The target is a lipoyl-binding domain-containing protein from Planctomycetota: MSDTPRADSFTFAMGDYDATFPCDRLYVKNHMWARPAEPDQAWHDMLSDQQPLQSPTTLRFGLTQYAVRLLQDVYFLDWELDCPSTIKQRQMIGSIESKKAESDLYAPAAGTLTQINQAVLDNPSLINADTYQAGWLFAMELTAEAVAGLLAPESYRELLDQAWVVAQRAIKGQANL

The starting design is a 63-residue minibinder: MKTEKEQLEELKERLRKLKKENPELYTGKATEEVKEQLLINYIAFIIFYEDADKELEKVLDER

Co-folded model of the target and the binder:
Amino acid sequence: MSDTPRADSFTFAMGDYDATFPCDRLYVKNHMWARPAEPDQAWHDMLSDQQPLQSPTTLRFGLTQYAVRLLQDVYFLDWELDCPSTIKQRQMIGSIESKKAESDLYAPAAGTLTQINQAVLDNPSLINADTYQAGWLFAMELTAEAVAGLLAPESYRELLDQAWVVAQRAIKGQANL
Amino acid sequence: MKTEKEQLEELKERLRKLKKENPELYTGKATEEVKEQLLINYIAFIIFYEDADKELEKVLDER
Repeated sequence: MSDTPRADSFTFAMGDYDATFPCDRLYVKNHMWARPAEPDQAWHDMLSDQQPLQSPTTLRFGLTQYAVRLLQDVYFLDWELDCPSTIKQRQMIGSIESKKAESDLYAPAAGTLTQINQAVLDNPSLINADTYQAGWLFAMELTAEAVAGLLAPESYRELLDQAWVVAQRAIKGQANL
Repeated sequence: MKTEKEQLEELKERLRKLKKENPELYTGKATEEVKEQLLINYIAFIIFYEDADKELEKVLDER
């Protein structure tokens, strides 16, 4: 099992919806994904547990299908950021409005904001239509230590197992199950 | 602009009010309108706070 190539993705059932999560990237507890625009060998070696990253890395961040499925159609993004700029952990960075909700967005990590995806600002439906590619939100440069603190795909799957149980209690109105 | 702590406490208080005002939540018979409000609140929790599940469970377990 450990000697075979890892799966390209995993799925997670959210009721009748099967959400998909690529295994070529890292994840954040607030339901974002993180991946370089063009992964290199160092990235692949880190993902396969062969060697941790040795230098700062620029990562694109986007929402996972868990968040996107709950939000549904995204109508609007409003970033309150200078680009480039230094971002602190959990800094409020903007807001998102969708069919189901409006929420503030918070930085998934501390680092340097290097780019905002203008295509998604112009057409927020890219978040829904191409969640893991064109639908990226912003790019940040993180230290190797900060990248090491993000979640591997299997760790994110374990987080989803726990999160979905609580979500169903909260969403379906079943307090004290 | 609200702080992270203020936002979290507002979300927790909103859930407490929904529970108090809608006793059917304890039986799983929430109306669609209440379910939509619960969904909106849940989404804000998970996008906002990394340990949201623990904070949410505390409120759900309250009397």

The site includes two helical stretches of the target, one carrying Tyr66, Leu70 and Leu71, the other Val166, Arg169, Ala170 and Ile171. The target also offers a strand running from Ala101 to Tyr106, and loops bearing Lys29, Arg90 and Lys100. The binder meets this surface mainly with its third and fourth helices.

All structures and outcomes here are computed predictions, and none has been measured. Each mutant is made from and compared with the template, meaning the best design so far.

## Mutant 1: Asp53→Phe

Asp53→Phe, in the binder's fourth helix, is predicted to impair binding. The aspartate rests against target Val166, which might seem a suitable neighbour for an aromatic ring, but the mutant cannot be placed reliably on the target. The ring may be too bulky for this spot. The template keeps Asp53.

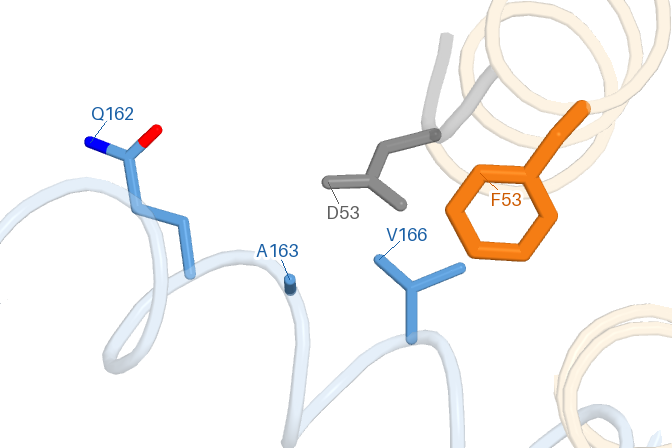
Asp53→Phe overlaid on the template's pose near target Gln162, Ala163 and Val166, with the old side chain gray, the new one orange and target residues blue. Each close-up shows one of several predicted models, with close polar atoms joined by dashes; the text counts only contacts that most of the models share.

## Mutant 2: Ile40→Glu

Ile40→Glu, in the third helix, leaves predicted affinity about the same. The isoleucine only grazes target Lys100 and Ala101, and the glutamate only grazes Lys100, despite their opposite charges. Binder Glu50 gains a salt bridge to target Arg90, with no clear net benefit. The template is unchanged.

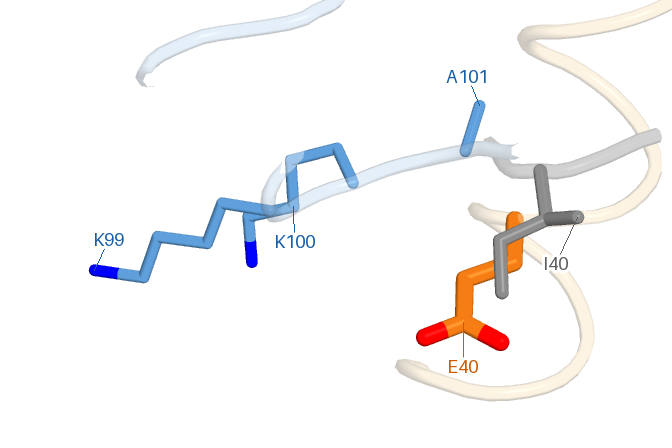
Ile40→Glu beside target Lys99, Lys100 and Ala101.

## Mutant 3: Ile43→Gln

The predicted effect of Ile43→Gln is negative. From the third helix, the isoleucine sits against target Leu70, Leu71, Lys100 and Ala101, whereas the mutant has no dependable binding mode. A polar amide probably gives up water here without finding hydrogen-bond partners among the leucines. Ile43 stays.

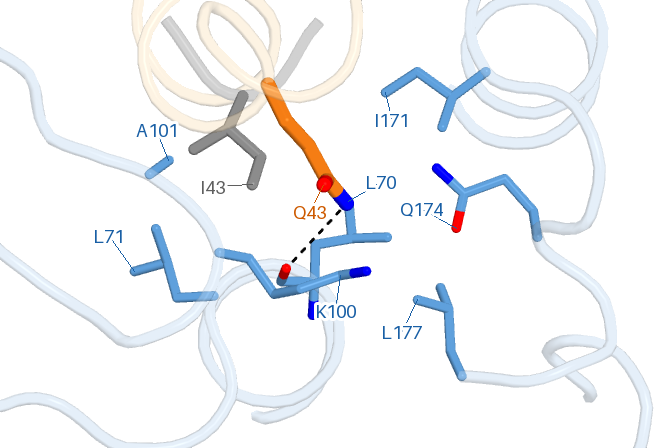
Ile43→Gln with target residues including Leu70, Leu71, Lys100 and Ala101.

## Mutant 4: Ile47→Asn and Tyr49→Gly

Together, Ile47→Asn and Tyr49→Gly are predicted to improve binding greatly. Position 47, in the third helix, trades a nonpolar contact with target Leu71 for a hydrogen bond to target Ser103. In the following loop, the tyrosine brushes target Arg90, while the glycine brushes target Lys29 and Asn30.

Elsewhere, binder Tyr26, Lys35 and Phe48 gain packing against target Asn176, Gly173 and Arg90, respectively, while binder Leu39 and Leu56 part from target Ile171 and Val166. The new hydrogen bond or a more pliable loop could let the binder settle differently, but neither replacement is tested alone. Both enter the template.

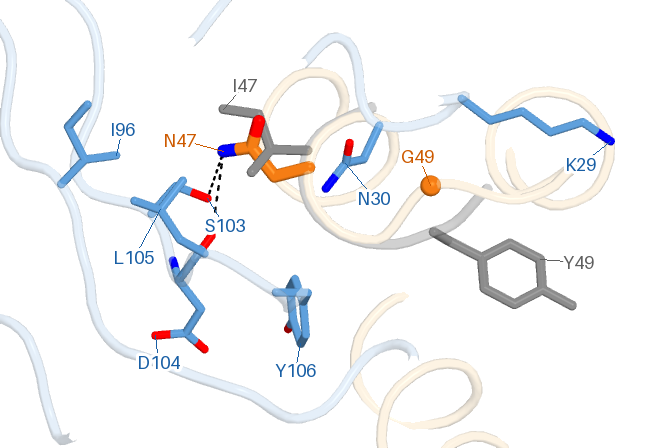
Ile47→Asn and Tyr49→Gly with target residues including Lys29, Asn30 and Ser103.

## Mutant 5: Leu60→Asn

Predicted affinity is much lower with Leu60→Asn. This fourth-helix leucine lies against target Arg169 and Ala175, and with asparagine the complex becomes uncertain. Arginine has a hydrocarbon stem beneath its charged tip, which leucine probably covers better than a small amide can. Leu60 is retained.

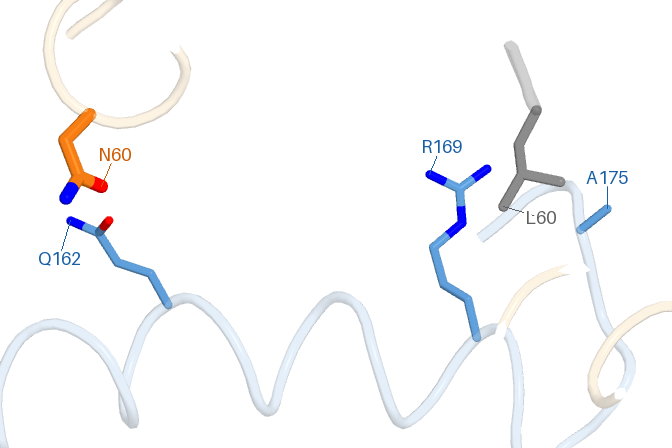
Leu60→Asn overlaid on the template's pose near target Gln162, Arg169 and Ala175.

## Mutant 6: Asn47→Asp

Asn47→Asp is predicted to impair binding severely. The asparagine hydrogen-bonds to target Ser103, but the aspartate mutant finds no convincing placement. Although similar in shape, aspartate cannot donate a side-chain hydrogen bond, and its charge is probably costly to bury. The template keeps Asn47.

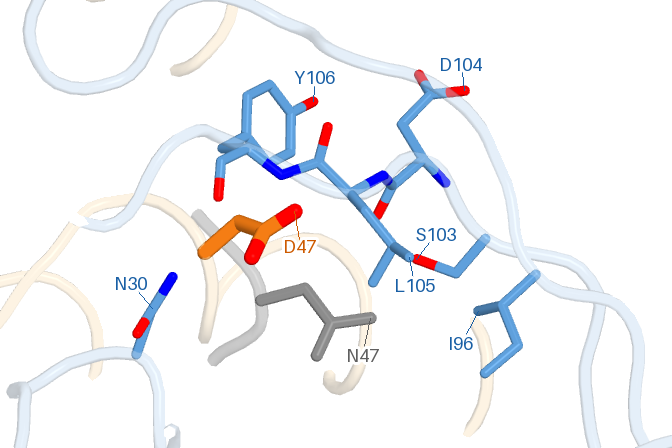
Asn47→Asp overlaid on the template's pose near target Ser103, Asp104 and Leu105.

## Mutant 7: Lys35→Thr

Lys35→Thr, in the third helix, has a strongly negative predicted effect. The lysine reaches target Lys172 and Gly173, and the mutant's position on the target is unresolved. Threonine may be too short to reach them, and its branching near the backbone also suits a helix less well. Lys35 stays.

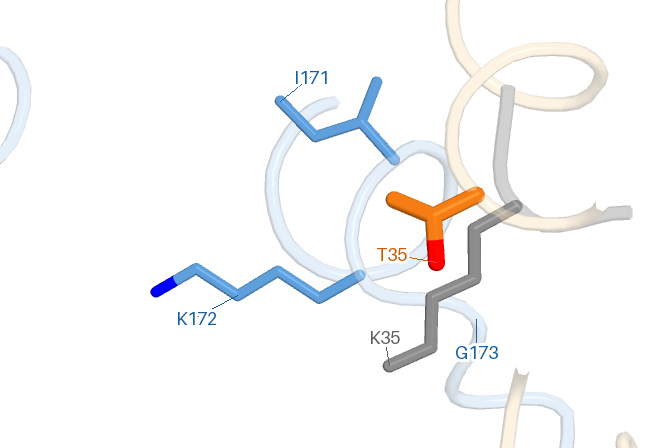
Lys35→Thr beside target Ile171, Lys172 and Gly173.

## Mutant 8: Ile40→Glu

On the current template, Ile40→Glu is predicted to improve binding. The glutamate keeps the isoleucine's contact with target Ala101 and adds a hydrogen bond to the backbone of target Glu102. Binder Leu39, Tyr42 and Leu56 gain contacts with target Lys100, Ile171 and Val166, respectively. Binder Leu25 loses a backbone hydrogen bond to target Ala175, and binder Tyr26 and Lys35 lose touch with target Asn176 and Lys172.

The same replacement is neutral in mutant 2, so the changes at 47 and 49 plausibly bring position 40 within reach of the target strand. Glu40 is carried forward.

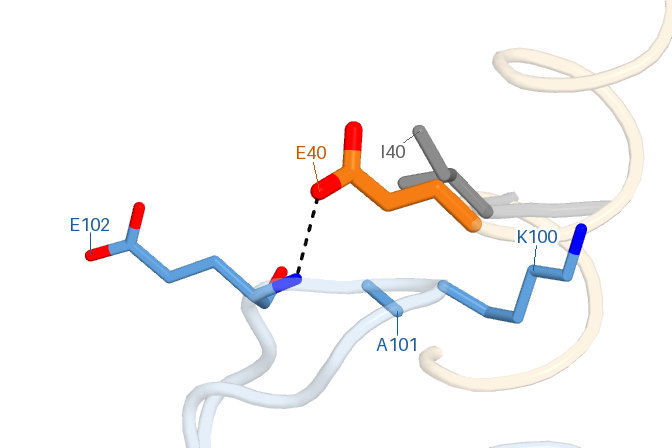
Ile40→Glu beside target Lys100, Ala101 and Glu102.

## Mutant 9: Asp53→Phe

With Glu40 in place, Asp53→Phe gives much lower predicted affinity. The aspartate now touches target Ala163, whereas the ring lies against target Gln162, and binder Ile46 loses its contact with target Tyr66. This suggests that accommodating the ring disturbs the third helix too. The replacement is dropped.

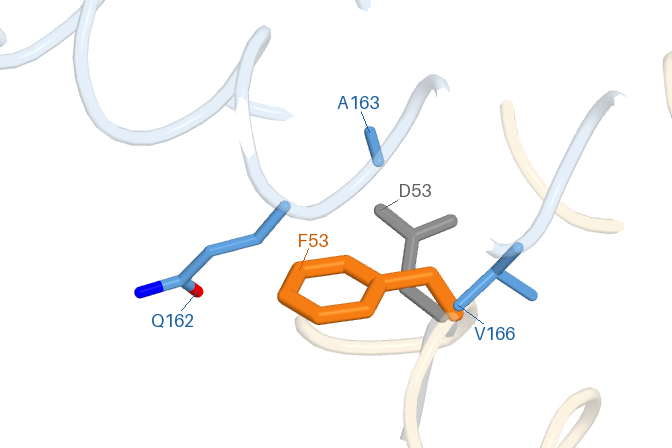
Asp53→Phe beside target Gln162, Ala163 and Val166.

## Mutant 10: Ile46→Val

The predicted effect of Ile46→Val is roughly neutral. Both side chains reach from the third helix to target His31 and Tyr66, and valine also touches target Leu70. Either branched nonpolar residue seems adequate against these rings. The template keeps Ile46.

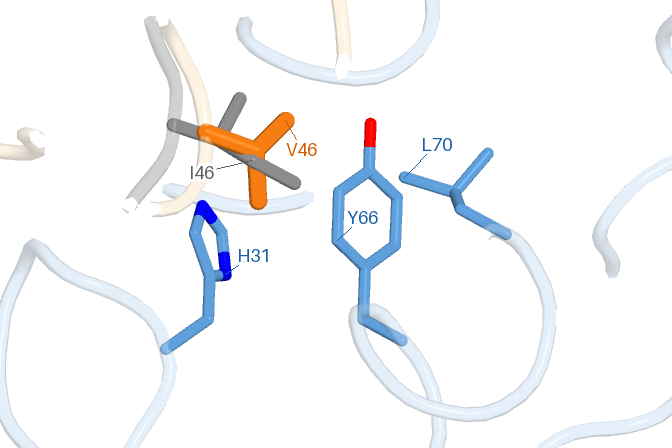
Ile46→Val beside target His31, Tyr66 and Leu70.

## Mutant 11: Tyr26→Phe and Asp53→Tyr

Combining Tyr26→Phe with Asp53→Tyr is predicted to impair binding greatly. Tyr26, in the binder's second helix, lies along target Gly173, Gln174 and Ala175, while binder Asp53 meets target Ala163. The double mutant yields no trustworthy complex. A ring at 53 is suspect given the phenylalanine results, but losing the hydroxyl at 26 may also matter. Neither replacement is kept.

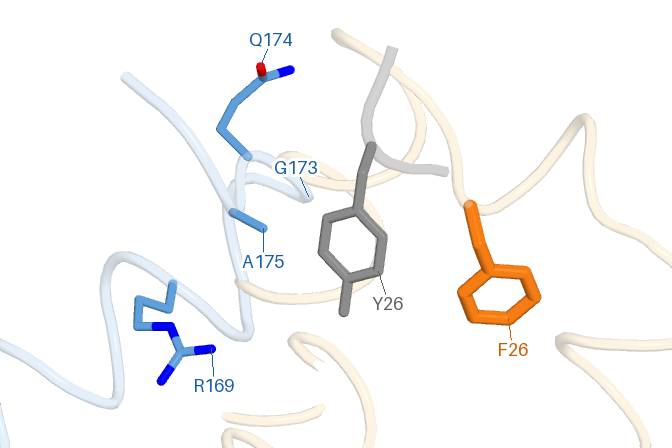
Tyr26→Phe overlaid on the template's pose near target Arg169, Gly173, Gln174 and Ala175.

## Mutant 12: Leu39→Asp

Predicted affinity is far lower with Leu39→Asp. This third-helix leucine spans target Lys100 and Ile171, and the mutant cannot be positioned with any certainty. Aspartate could in principle pair with the lysine, but losing nonpolar cover for the isoleucine probably costs more. Leu39 stays.

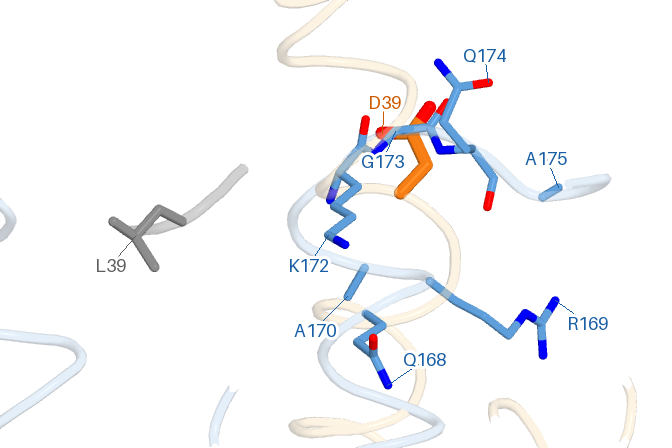
Leu39→Asp overlaid on the template's pose, with target residues including Ala170, Lys172 and Gly173.

## Mutant 13: Gly49→Thr

The predicted effect of Gly49→Thr is strongly negative. The glycine only skims target Lys29 and Asn30, so its contacts do not explain why the mutant lacks a reliable placement. The loop may need backbone angles or close clearance that glycine allows and threonine does not. Gly49 is retained.

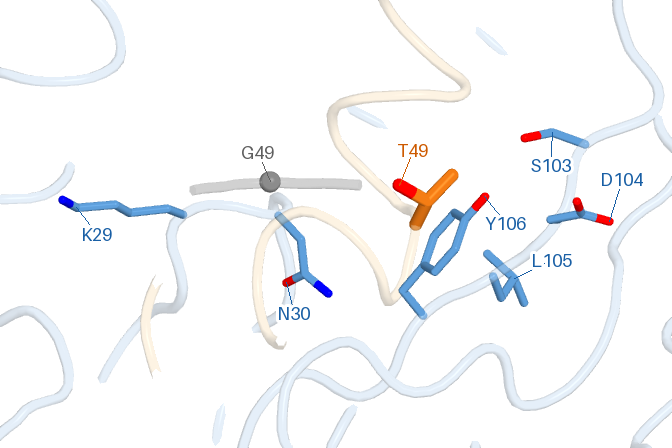
Gly49→Thr overlaid on the template's pose, with target residues including Lys29, Asn30 and Tyr106.

## Mutant 14: Tyr42→Trp and Phe48→Ile

Tyr42→Trp with Phe48→Ile, both in the third helix, is predicted to impair binding severely. The tyrosine hydrogen-bonds to target Tyr66 and nestles against target Leu70, Ala167 and Ile171, while the phenylalanine meets target Arg90 and Tyr106. No clear binding mode emerges for the mutant. Tryptophan adds bulk and lacks the hydroxyl, and isoleucine lacks a flat ring, so either could be responsible. The template is unchanged.

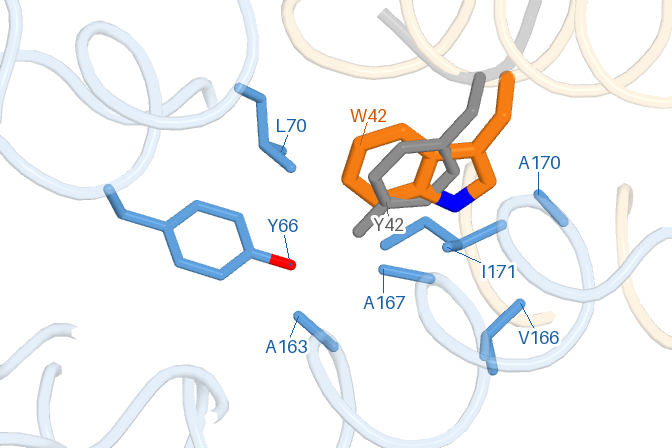
Tyr42→Trp with target residues including Tyr66, Leu70, Ala167 and Ile171.

## Mutant 15: Asn47→Phe

Predicted affinity is higher with Asn47→Phe. In this template, the asparagine hydrogen-bonds to target Ser103 and the backbone of target Asp104, and touches target Leu105. Phenylalanine gives up those bonds but contacts target Leu63, Ala67, Leu71, Ser103 and Leu105. Binder Ile43 and Leu56 lose their contacts with target Ala101 and Val166.

The pocket is largely hydrophobic, and filling it appears to be worth more than hydrogen bonding at its edge. That reading also fits the poor result for aspartate. Phe47 joins the template.

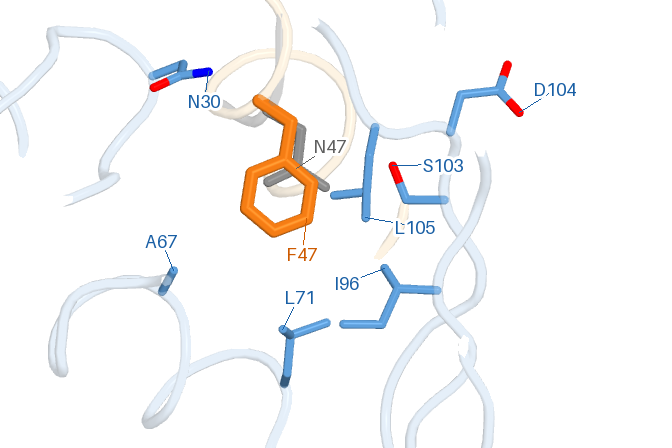
Asn47→Phe with target residues including Ala67, Leu71, Ser103 and Leu105.

## Mutant 16: Asp53→Phe

Alongside Phe47, Asp53→Phe has a strongly negative predicted effect. The aspartate is now only in glancing contact with target Ala163 and Val166, yet the mutant has no dependable fit. Lost contacts explain little, and lack of room for a ring remains a possibility. Asp53 stays.

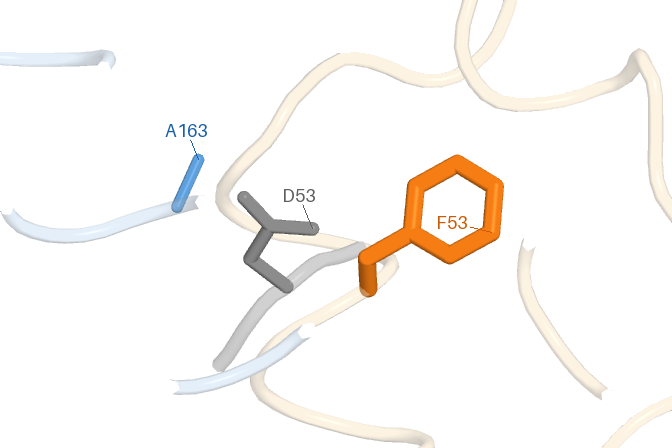
Asp53→Phe overlaid on the template's pose near target Ala163.

## Mutant 17: Ile43→Trp

Ile43→Trp gives much lower predicted affinity. Tryptophan keeps the contacts with target Leu70 and Leu71 and extends to target Lys100 and Ala101, while binder Leu56 regains target Val166. However, binder Glu40 loses its hydrogen bond to the target Glu102 backbone, and binder Tyr42 parts from target Ala170. The large ring probably wedges its neighbours out of place. The template keeps Ile43.

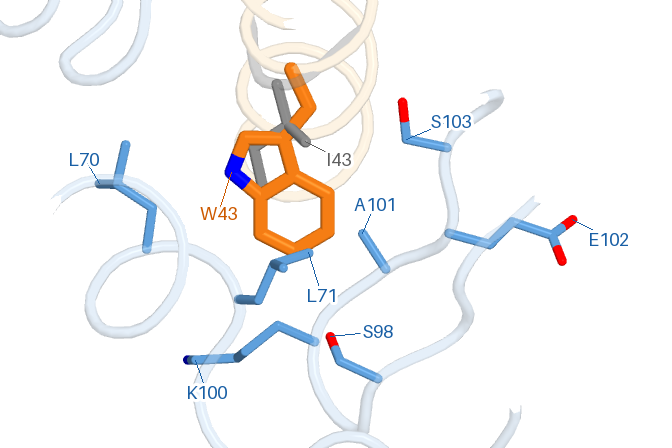
Ile43→Trp with target residues including Leu70, Leu71, Lys100, Ala101 and Glu102.

## Mutant 18: Thr27→Ile

Thr27→Ile, in the second helix, makes no clear difference to predicted binding. Neither side chain stays in contact with the target, so the added nonpolar surface presumably has nothing to cover. Binder Glu50 shifts from target Lys29 to target Arg90. The replacement is not carried forward.

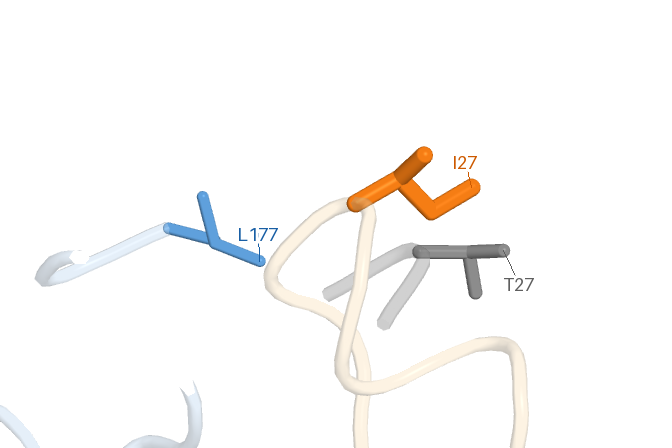
Thr27→Ile shown with target Leu177.

## The final design and what the target wants

The best design overall carries Ile40→Glu, Ile47→Phe and Tyr49→Gly, and has a confidently modelled interface and much higher predicted affinity than the start: MKTEKEQLEELKERLRKLKKENPELYTGKATEEVKEQLLENYIAFIFFGEDADKELEKVLDER

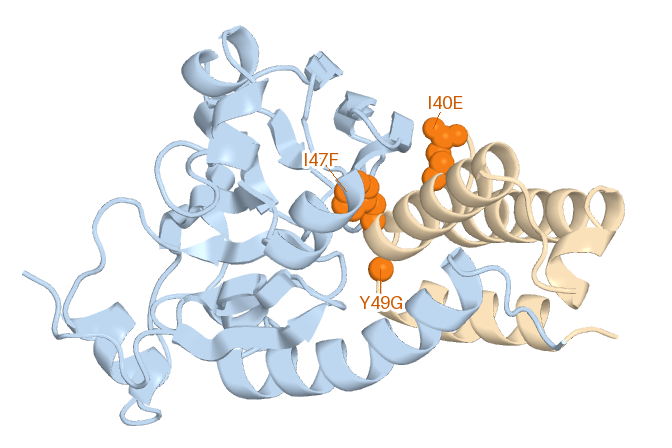
The whole final complex, with the target pale blue, the binder pale orange and side chains that differ from the start as orange spheres.

The predictions favor a well-fitted nonpolar face on the binder's third helix. Phe47 fills the pocket lined by target Leu63, Leu71 and Leu105. Medium-sized aliphatic side chains suit positions 39 and 43, and either isoleucine or valine serves at 46. Binder Tyr42 and Phe48 supply aromatic contacts, although they are tested only as a pair.

Around that core, the predictions favor a glutamate at 40 that can reach the target backbone, glycine in the loop at 49, a long lysine at 35 and aspartate at 53. On the fourth helix, Leu60 covers target Arg169, with which binder Glu57 and Asp61 form salt bridges in the model.

They disfavor negative charge at 39 or 47, polar amides at 43 or 60, threonine at 35 or 49, tryptophan at 43 and an aromatic ring at 53. Extra bulk is predicted to help where a pocket appears ready to take it, as at 47, but touching more of the target is not enough by itself.